Engineer: The surface our nanobody covers is a helical stretch of a plasmid stabilization system protein from Pseudomonadota, with nonpolar side chains lying between charged ones.

The target sequence: MRLLWRPSAEEDRRAIFLYIATDNIAAAEALDDRIASCARQLLDFPGSGREGRISNTRELVIPGTRYLIVYSASQETTEIIRVLHTAQKWPPDEDSPEN

The starting nanobody, numbered sequentially rather than by an antibody scheme: QVQLQESGGGLVQPGGSLRLSCAASGSISSSTNVGWYRQDPGKGRELVALITPDGKRNYAGSVKGRFTISRDNAKNTVYLEMSSLKPEDTAVYYCNAWYFSGGFLLDEFWGQGTQVTVSS

Predicted complex (target, then binder):
Amino acid sequence: MRLLWRPSAEEDRRAIFLYIATDNIAAAEALDDRIASCARQLLDFPGSGREGRISNTRELVIPGTRYLIVYSASQETTEIIRVLHTAQKWPPDEDSPEN
Amino acid sequence: QVQLQESGGGLVQPGGSLRLSCAASGSISSSTNVGWYRQDPGKGRELVALITPDGKRNYAGSVKGRFTISRDNAKNTVYLEMSSLKPEDTAVYYCNAWYFSGGFLLDEFWGQGTQVTVSS
Repeated sequence: MRLLWRPSAEEDRRAIFLYIATDNIAAAEALDDRIASCARQLLDFPGSGREGRISNTRELVIPGTRYLIVYSASQETTEIIRVLHTAQKWPPDEDSPEN
Repeated sequence: QVQLQESGGGLVQPGGSLRLSCAASGSISSSTNVGWYRQDPGKGRELVALITPDGKRNYAGSVKGRFTISRDNAKNTVYLEMSSLKPEDTAVYYCNAWYFSGGFLLDEFWGQGTQVTVSS
């Protein structure tokens, strides 16, 4: 079983870290550790998230936070697609410059 | 395009002090966050201090009370004053600058790093 991070998910983690760090570095580190820990737990429990809003994805709300992980799981691979604030619009609009 | 140049690293004994500088070429001072990271050999980078455009400062717990970040907008330079240095502060120190607009990370820049070695 392998854990893969899509570039978009790595970018999400970086942006979240920097956003939180301007208020509190320790909080930014704690959240980033929490995100990584929850993603690793999906290797053992790929079904622990709910059915995702996009076909063939799942969504796991990170306990104690307002963030969720969008992922897909196959027989040998769990792929982290995005890390989002629960208030963010998801999925993106069809007319959005983000694809 | 913004270029960041660190300076002021070197060899110092435990308990000593150093001042690191991060000079920017280009226009970063009025809306840009600046931070100092350090990287131990074989480990990831750790954010140790940052300063926001409006002068708010934050520090990692491991350096709080020993490190001071400051900003000189006239010189387009950010400083990290390090005191009471310990062997565990030995690392390559990187200057990092980033800018948000509308809640999105628009730009991020890194310097090349400066070595700090704290050794008896």

How do they meet?

Analyst: Every structure and outcome here is a computed prediction, with no binding measured. The binder's Leu47, Leu50, Trp98, Phe100 and Leu105 cover target residues from Ala15 to Ile25. Its Tyr37, Asn96 and Glu108 engage the target's Arg14, Asn58 hydrogen-bonds to the backbone of Ala21 and Thr22, and Lys56 pairs with Asp23. The starting design is our running best.

Engineer: What happens with aspartate in place of Leu50 in CDR2 and methionine in place of Leu105 in CDR3?

Analyst: Computed binding goes down sharply, and the variant has no reliable pose. Leu50 rests on the target's Ala21, Thr22 and Ile25, and Leu105 on Ala15 and Leu18. Burying a charge at 50 is probably costly, though the methionine may share the blame.

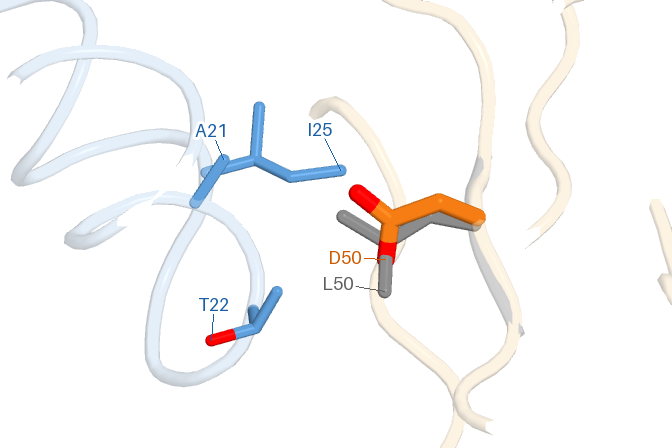
Aspartate in place of Leu50, overlaid on the earlier pose by Ala21, Thr22 and Ile25, with the old side chain gray, the new one orange and target residues blue. Dashes in these pictures mark polar contacts in a single prediction; some don't hold up in repeat predictions, and the text doesn't count them.

Engineer: And methionine in place of Leu50, with arginine in place of Thr52?

Analyst: Computed binding goes down. Arg52 reaches the target's Thr22, which threonine only grazes, and forms a salt bridge with Asp23. But Met50 keeps only Thr22, losing Ala21 and Ile25. An exposed salt bridge may not repay the lost packing.

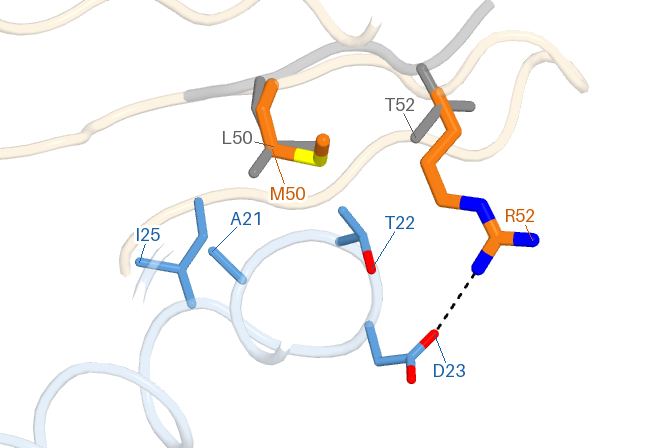
Methionine in place of Leu50 and arginine in place of Thr52, near the target's Ala21, Thr22, Asp23 and Ile25.

Engineer: What about alanine in place of both Leu50 and Asn58?

Analyst: There is a large drop in computed binding, with no dependable placement. Alanine cannot make Asn58's hydrogen bonds to the target backbone, and both positions have less to offer Ile25. Together, that likely strips away too much of CDR2's hold.

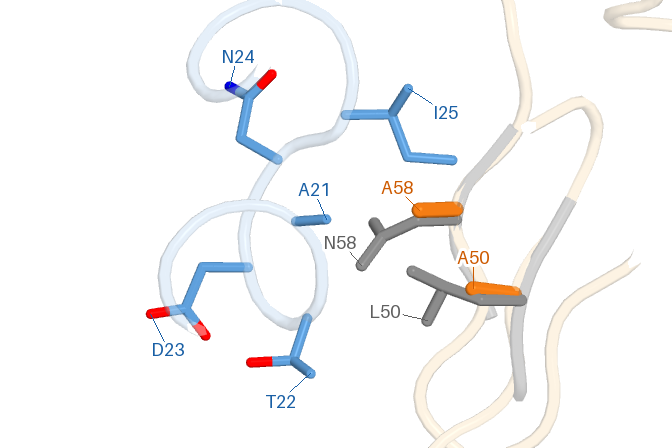
Alanine in place of Leu50 and Asn58, overlaid on the earlier pose beside target residues Ala21 to Ile25.

Engineer: Asparagine in place of Thr32 in CDR1, and valine in place of Leu50?

Analyst: Computed binding goes up, and both substitutions enter the running best. Position 32 makes no lasting contact before or after, and Val50 touches only the target's Ile25. The binder's Asn33 now meets Thr22, while Asn58 gains Asp23 but loses its bond to Ala21. The binder's Glu46 also no longer sits near the like-charged Glu29. A smaller nonpolar residue may let the surfaces settle better, but neither substitution is isolated.

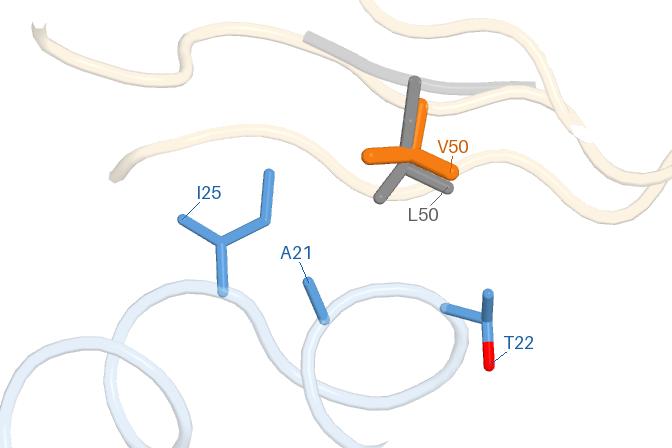
Valine in place of Leu50, with the target's Ala21, Thr22 and Ile25.

Engineer: In CDR3, how does aspartate in place of Asn96 fare with arginine in place of Phe100?

Analyst: That sends computed binding down. Asp96 turns a hydrogen bond with the target's Arg14 into a salt bridge. However, Arg100 keeps only Tyr19, giving up Ala15 and Leu18, and the binder's Trp98 leaves Thr22. Charge seems a poor fit for that nonpolar patch.

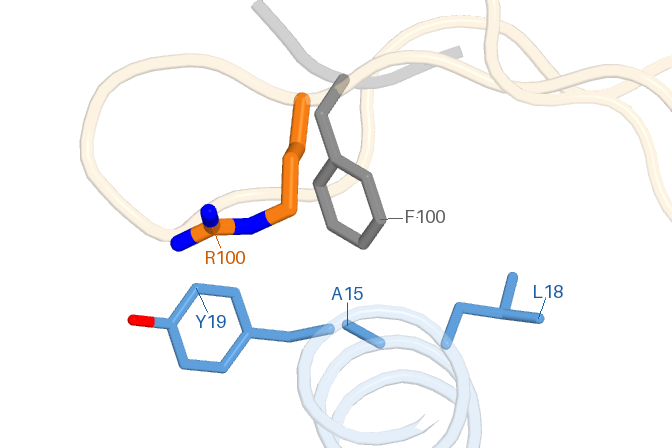
Arginine in place of Phe100, with the target's Ala15, Leu18 and Tyr19.

Engineer: Suppose we put lysine in place of Asn33 and glycine in place of Glu108.

Analyst: Computed binding holds about level, so neither is kept. Lys33 still touches the target's Thr22. Arg14 loses its salt bridge to Glu108 and its hydrogen bonds to the binder's Tyr37 and Asn96, though Leu105 now leans against it. Those polar links appear dispensable here, perhaps because water can replace them.

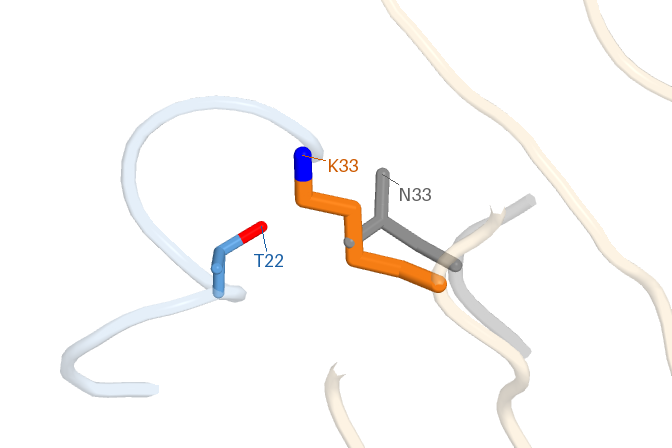
Lysine in place of Asn33, beside the target's Thr22.

Engineer: Serine in place of Asn33, with threonine in place of Asn96?

Analyst: Little changes in computed binding, and the running best stands. Ser33 only brushes the target's Thr22, while the binder's Trp98 trades packing on Thr22 for a hydrogen bond. Neither Thr96 nor Tyr37 bonds to Arg14, again suggesting that these bonds add little.

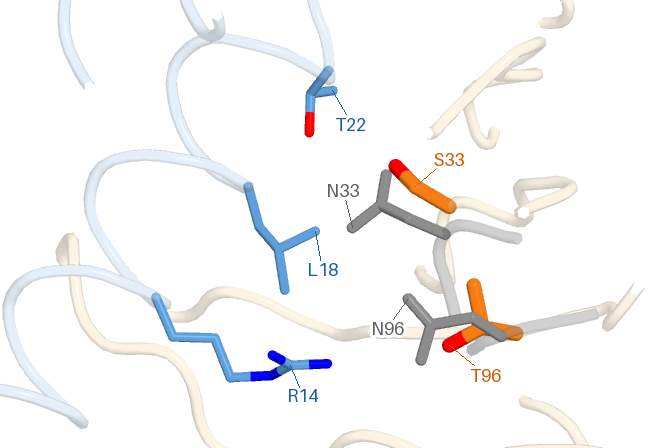
Serine in place of Asn33 and threonine in place of Asn96, near the target's Arg14, Leu18 and Thr22.

Engineer: What of isoleucine in place of Asn58 and tyrosine in place of Trp98?

Analyst: Computed binding is about the same, and the variant is set aside. Ile58 gives up the backbone hydrogen bond to the target's Thr22 but lies along Thr22 through Ile25, which may compensate. Tyr98 covers Leu18 and Thr22 as tryptophan does. The binder's Asn33, Val50 and Asn96 lose their contacts.

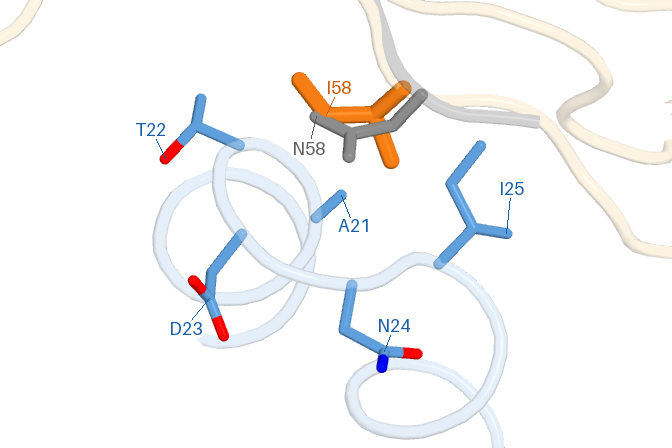
Isoleucine in place of Asn58, alongside target residues Ala21 to Ile25.

Engineer: And tryptophan in place of Gly103, in CDR3, on its own?

Analyst: No real shift in computed binding, so glycine stays. Glycine has no stable contact, whereas the large indole ring reaches the target's His85 and Gln88. Covering extra surface is not enough in this variant.

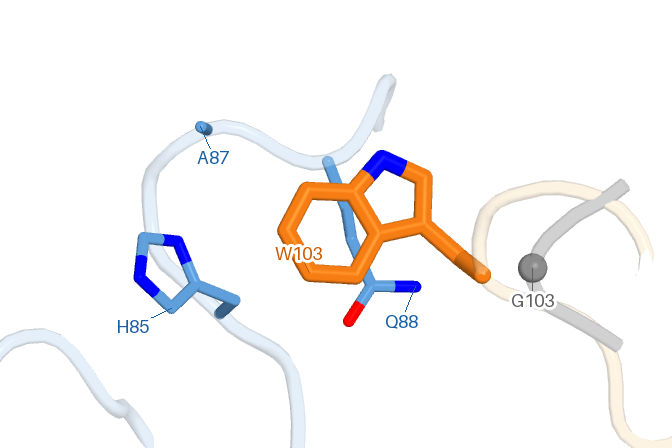
Tryptophan in place of Gly103, near the target's His85, Ala87 and Gln88.

Engineer: Isoleucine in place of Phe100?

Analyst: Computed binding stays much as it is, and phenylalanine remains. Isoleucine covers the same target residues, Ala15, Leu18 and Tyr19, so this patch seems to need nonpolar bulk but not necessarily a ring.

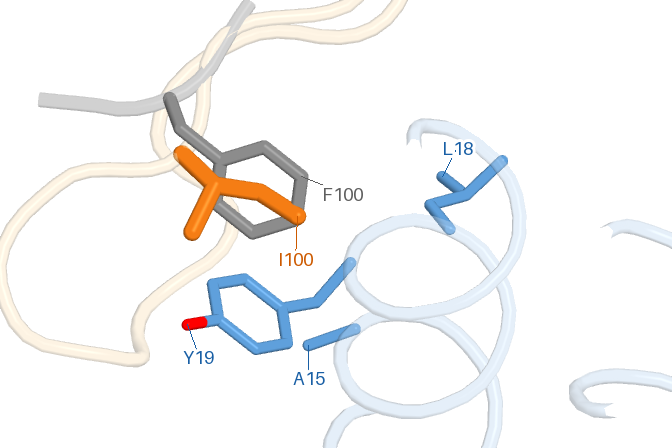
Isoleucine in place of Phe100, against the target's Ala15, Leu18 and Tyr19.

Engineer: How about tyrosine in place of Asn58 and phenylalanine in place of Glu108?

Analyst: Down goes computed binding, by a wide margin, and the pose becomes uncertain. Asn58's bond to the target's Thr22 and Glu108's salt bridge with Arg14 can each be spared in earlier variants. I therefore suspect crowding by one or both rings.

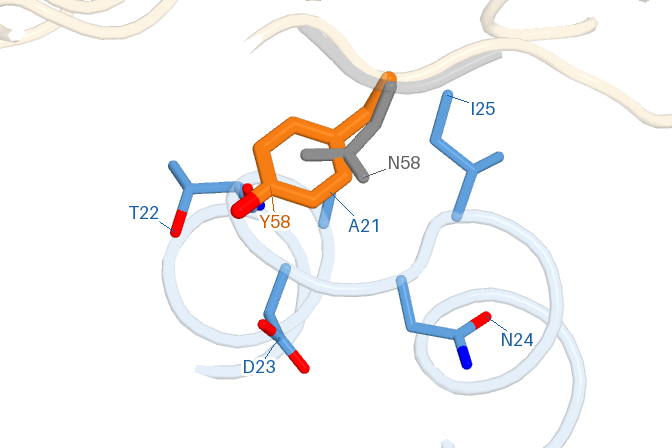
Tyrosine in place of Asn58, overlaid on the earlier pose beside target residues Ala21 to Ile25.

Engineer: Valine in place of both Tyr59, in CDR2, and Trp98?

Analyst: Computed binding goes down steeply, leaving no trustworthy pose. Tyr59 only skims the target's Ile25, while Trp98 spans Leu18 and Thr22. Valine is probably too short for that job, although both substitutions could matter.

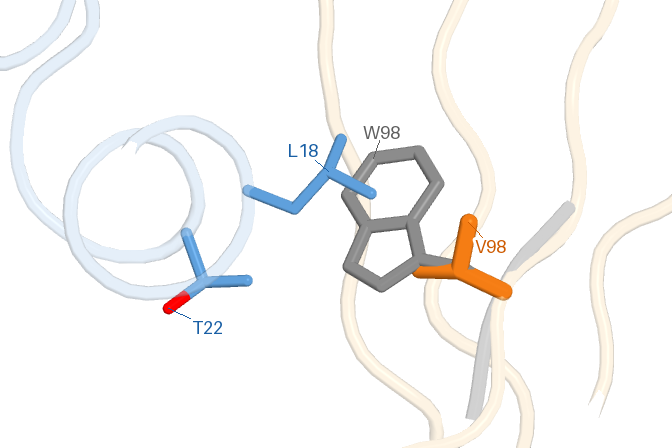
Valine in place of Trp98, overlaid on the earlier pose by the target's Leu18 and Thr22.

Engineer: What does phenylalanine in place of Trp98 do?

Analyst: It takes computed binding up, and this variant becomes the running best. Phe98 still covers the target's Leu18 and Thr22, while the binder's Asn96 loses its bond to Arg14. The contacts do not explain the gain; a smaller ring may simply fit more snugly.

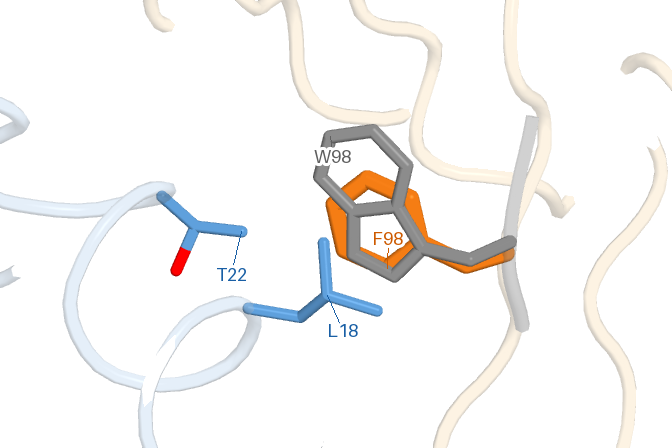
Phenylalanine in place of Trp98, against the target's Leu18 and Thr22.

Engineer: From there, serine in place of Tyr59 and leucine in place of Phe98?

Analyst: Computed binding falls a long way, and no convincing complex emerges. Leucine is nonpolar but lacks the flat face that Phe98 lays on the target's Leu18 and Thr22. Serine might also unsettle CDR2, despite Tyr59's slight contact with Ile25.

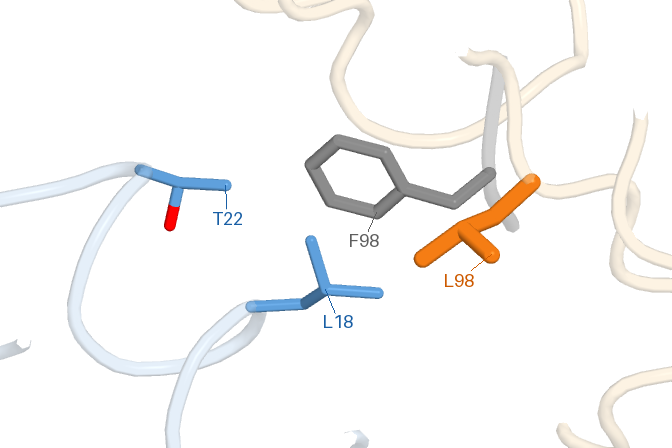
Leucine in place of Phe98, overlaid on the earlier pose by the target's Leu18 and Thr22.

Engineer: Leucine in place of Phe100, together with tryptophan in place of Gly103?

Analyst: Computed binding goes up, and both join the running best. Leu100 retains the target's Ala15, Leu18 and Tyr19, and Trp103, unlike glycine, reaches His85, Ala87 and Gln88. Since this tryptophan alone is neutral earlier, the gain may come from the leucine, the pairing, or having Phe98 nearby.

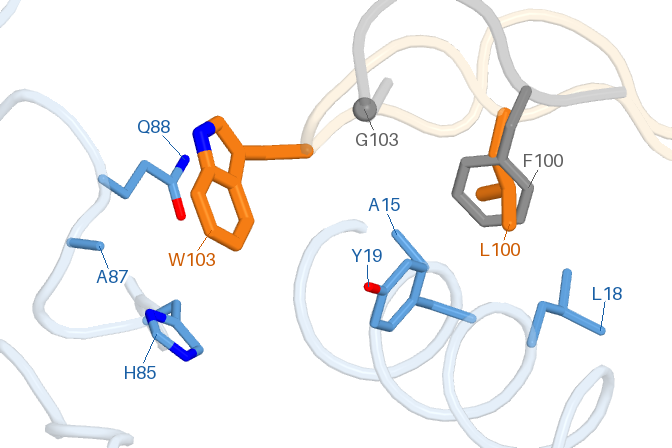
Leucine in place of Phe100 and tryptophan in place of Gly103, with the target's Ala15, Leu18, Tyr19, His85, Ala87 and Gln88.

Engineer: And phenylalanine in place of Tyr59, with leucine in place of Phe98?

Analyst: The result is a heavy fall in computed binding and an unreliable pose. Position 59, at the edge of the target's Ile25, loses only a hydroxyl. That points more strongly to the missing ring over Leu18 and Thr22.

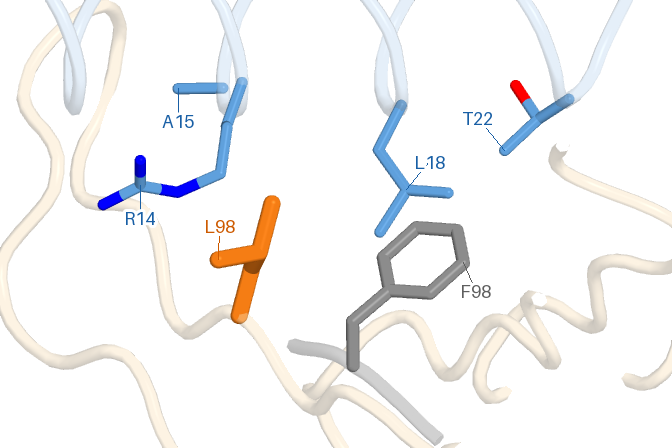
Leucine in place of Phe98, with the target's Arg14, Ala15, Leu18 and Thr22.

Engineer: What about aspartate in place of Asn33 and arginine in place of Phe104, in CDR3?

Analyst: Computed binding goes far down, with no credible docking. Asn33 rests on the target's Thr22, and Phe104 on Glu98. Lysine and serine are tolerated at 33, so the trouble may be a negative charge there, the lost ring at 104, or both.

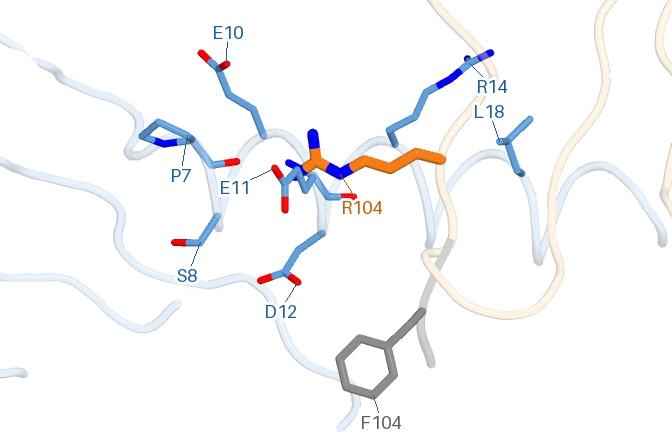
Arginine in place of Phe104, overlaid on the earlier pose near the target's Glu11, Asp12, Arg14 and Leu18.

Engineer: Aspartate in place of Tyr59, and asparagine in place of Trp103?

Analyst: Here computed binding goes down. Asp59 skims the target's Ile25 as tyrosine does, but Asn103 abandons His85, Ala87 and Gln88 for Tyr19. The binder's Thr52 loses its contact with Thr22, and Glu46 again approaches Glu29. Losing the tryptophan's coverage is a plausible cause.

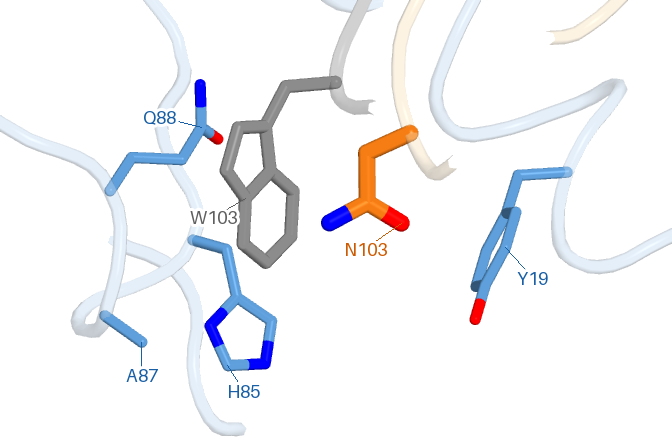
Asparagine in place of Trp103, with the target's Tyr19, His85, Ala87 and Gln88.

Engineer: Asparagine in place of Val50, with valine in place of Tyr59?

Analyst: Computed binding is essentially unchanged, so neither is adopted. Val50 by now touches the target's Thr22 and Ile25; Asn50 exchanges that for a hydrogen bond to Ala21's backbone. The binder's Asn33 loses Thr22, and Asn58 stops packing against Asp23. Val59 still grazes Ile25, and its tolerance here suggests that valine at 98 drives the earlier collapse.

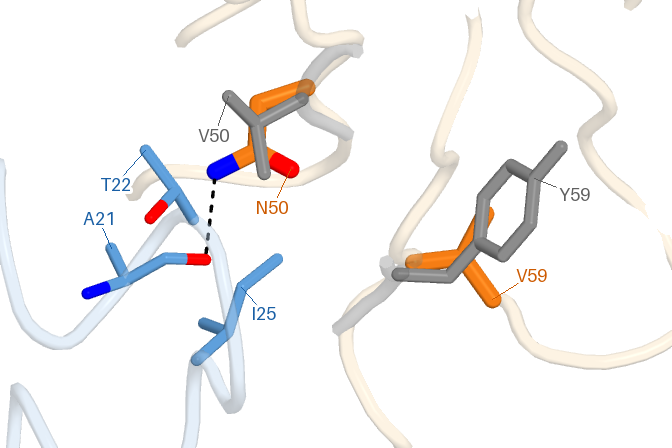
Asparagine in place of Val50 and valine in place of Tyr59, near the target's Ala21, Thr22 and Ile25.

Engineer: Which design comes out best overall?

Analyst: The one carrying Asn32, Val50, Phe98, Leu100 and Trp103. Its computed binding is far above the start's, and its interface is confidently predicted.

Its sequence: QVQLQESGGGLVQPGGSLRLSCAASGSISSSNNVGWYRQDPGKGRELVAVITPDGKRNYAGSVKGRFTISRDNAKNTVYLEMSSLKPEDTAVYYCNAFYLSGWFLLDEFWGQGTQVTVSS

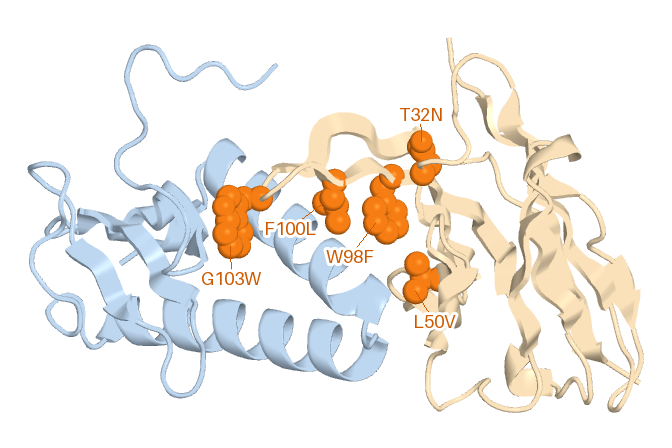
The whole final complex, with the target pale blue, the binder pale orange and side chains that differ from the start as orange spheres.

Engineer: So what does this target want from a binder?

Analyst: The predictions favor nonpolar cover along its helix. That means an aromatic ring at binder position 98, preferably phenylalanine, over the target's Leu18 and Thr22, and a nonpolar residue such as leucine at 100 over Ala15, Leu18 and Tyr19. The binder's Leu47, Phe104 and Leu105 add further packing, and tryptophan at 103, alongside Leu100, extends it to His85, Ala87 and Gln88.

Near the target's Ala21 to Ile25, they favor compact, uncharged side chains: valine or asparagine at binder position 50, asparagine or isoleucine at 58. Position 59 looks permissive, and extra salt bridges to Arg14 or Asp23 bring no evident gain.

The substitutions to avoid, though all are seen only in pairs, are leucine or valine at 98, charge at 50, 100 or 104, aspartate at 33, alanines at 50 and 58 together, and rings at 58 and 108 together.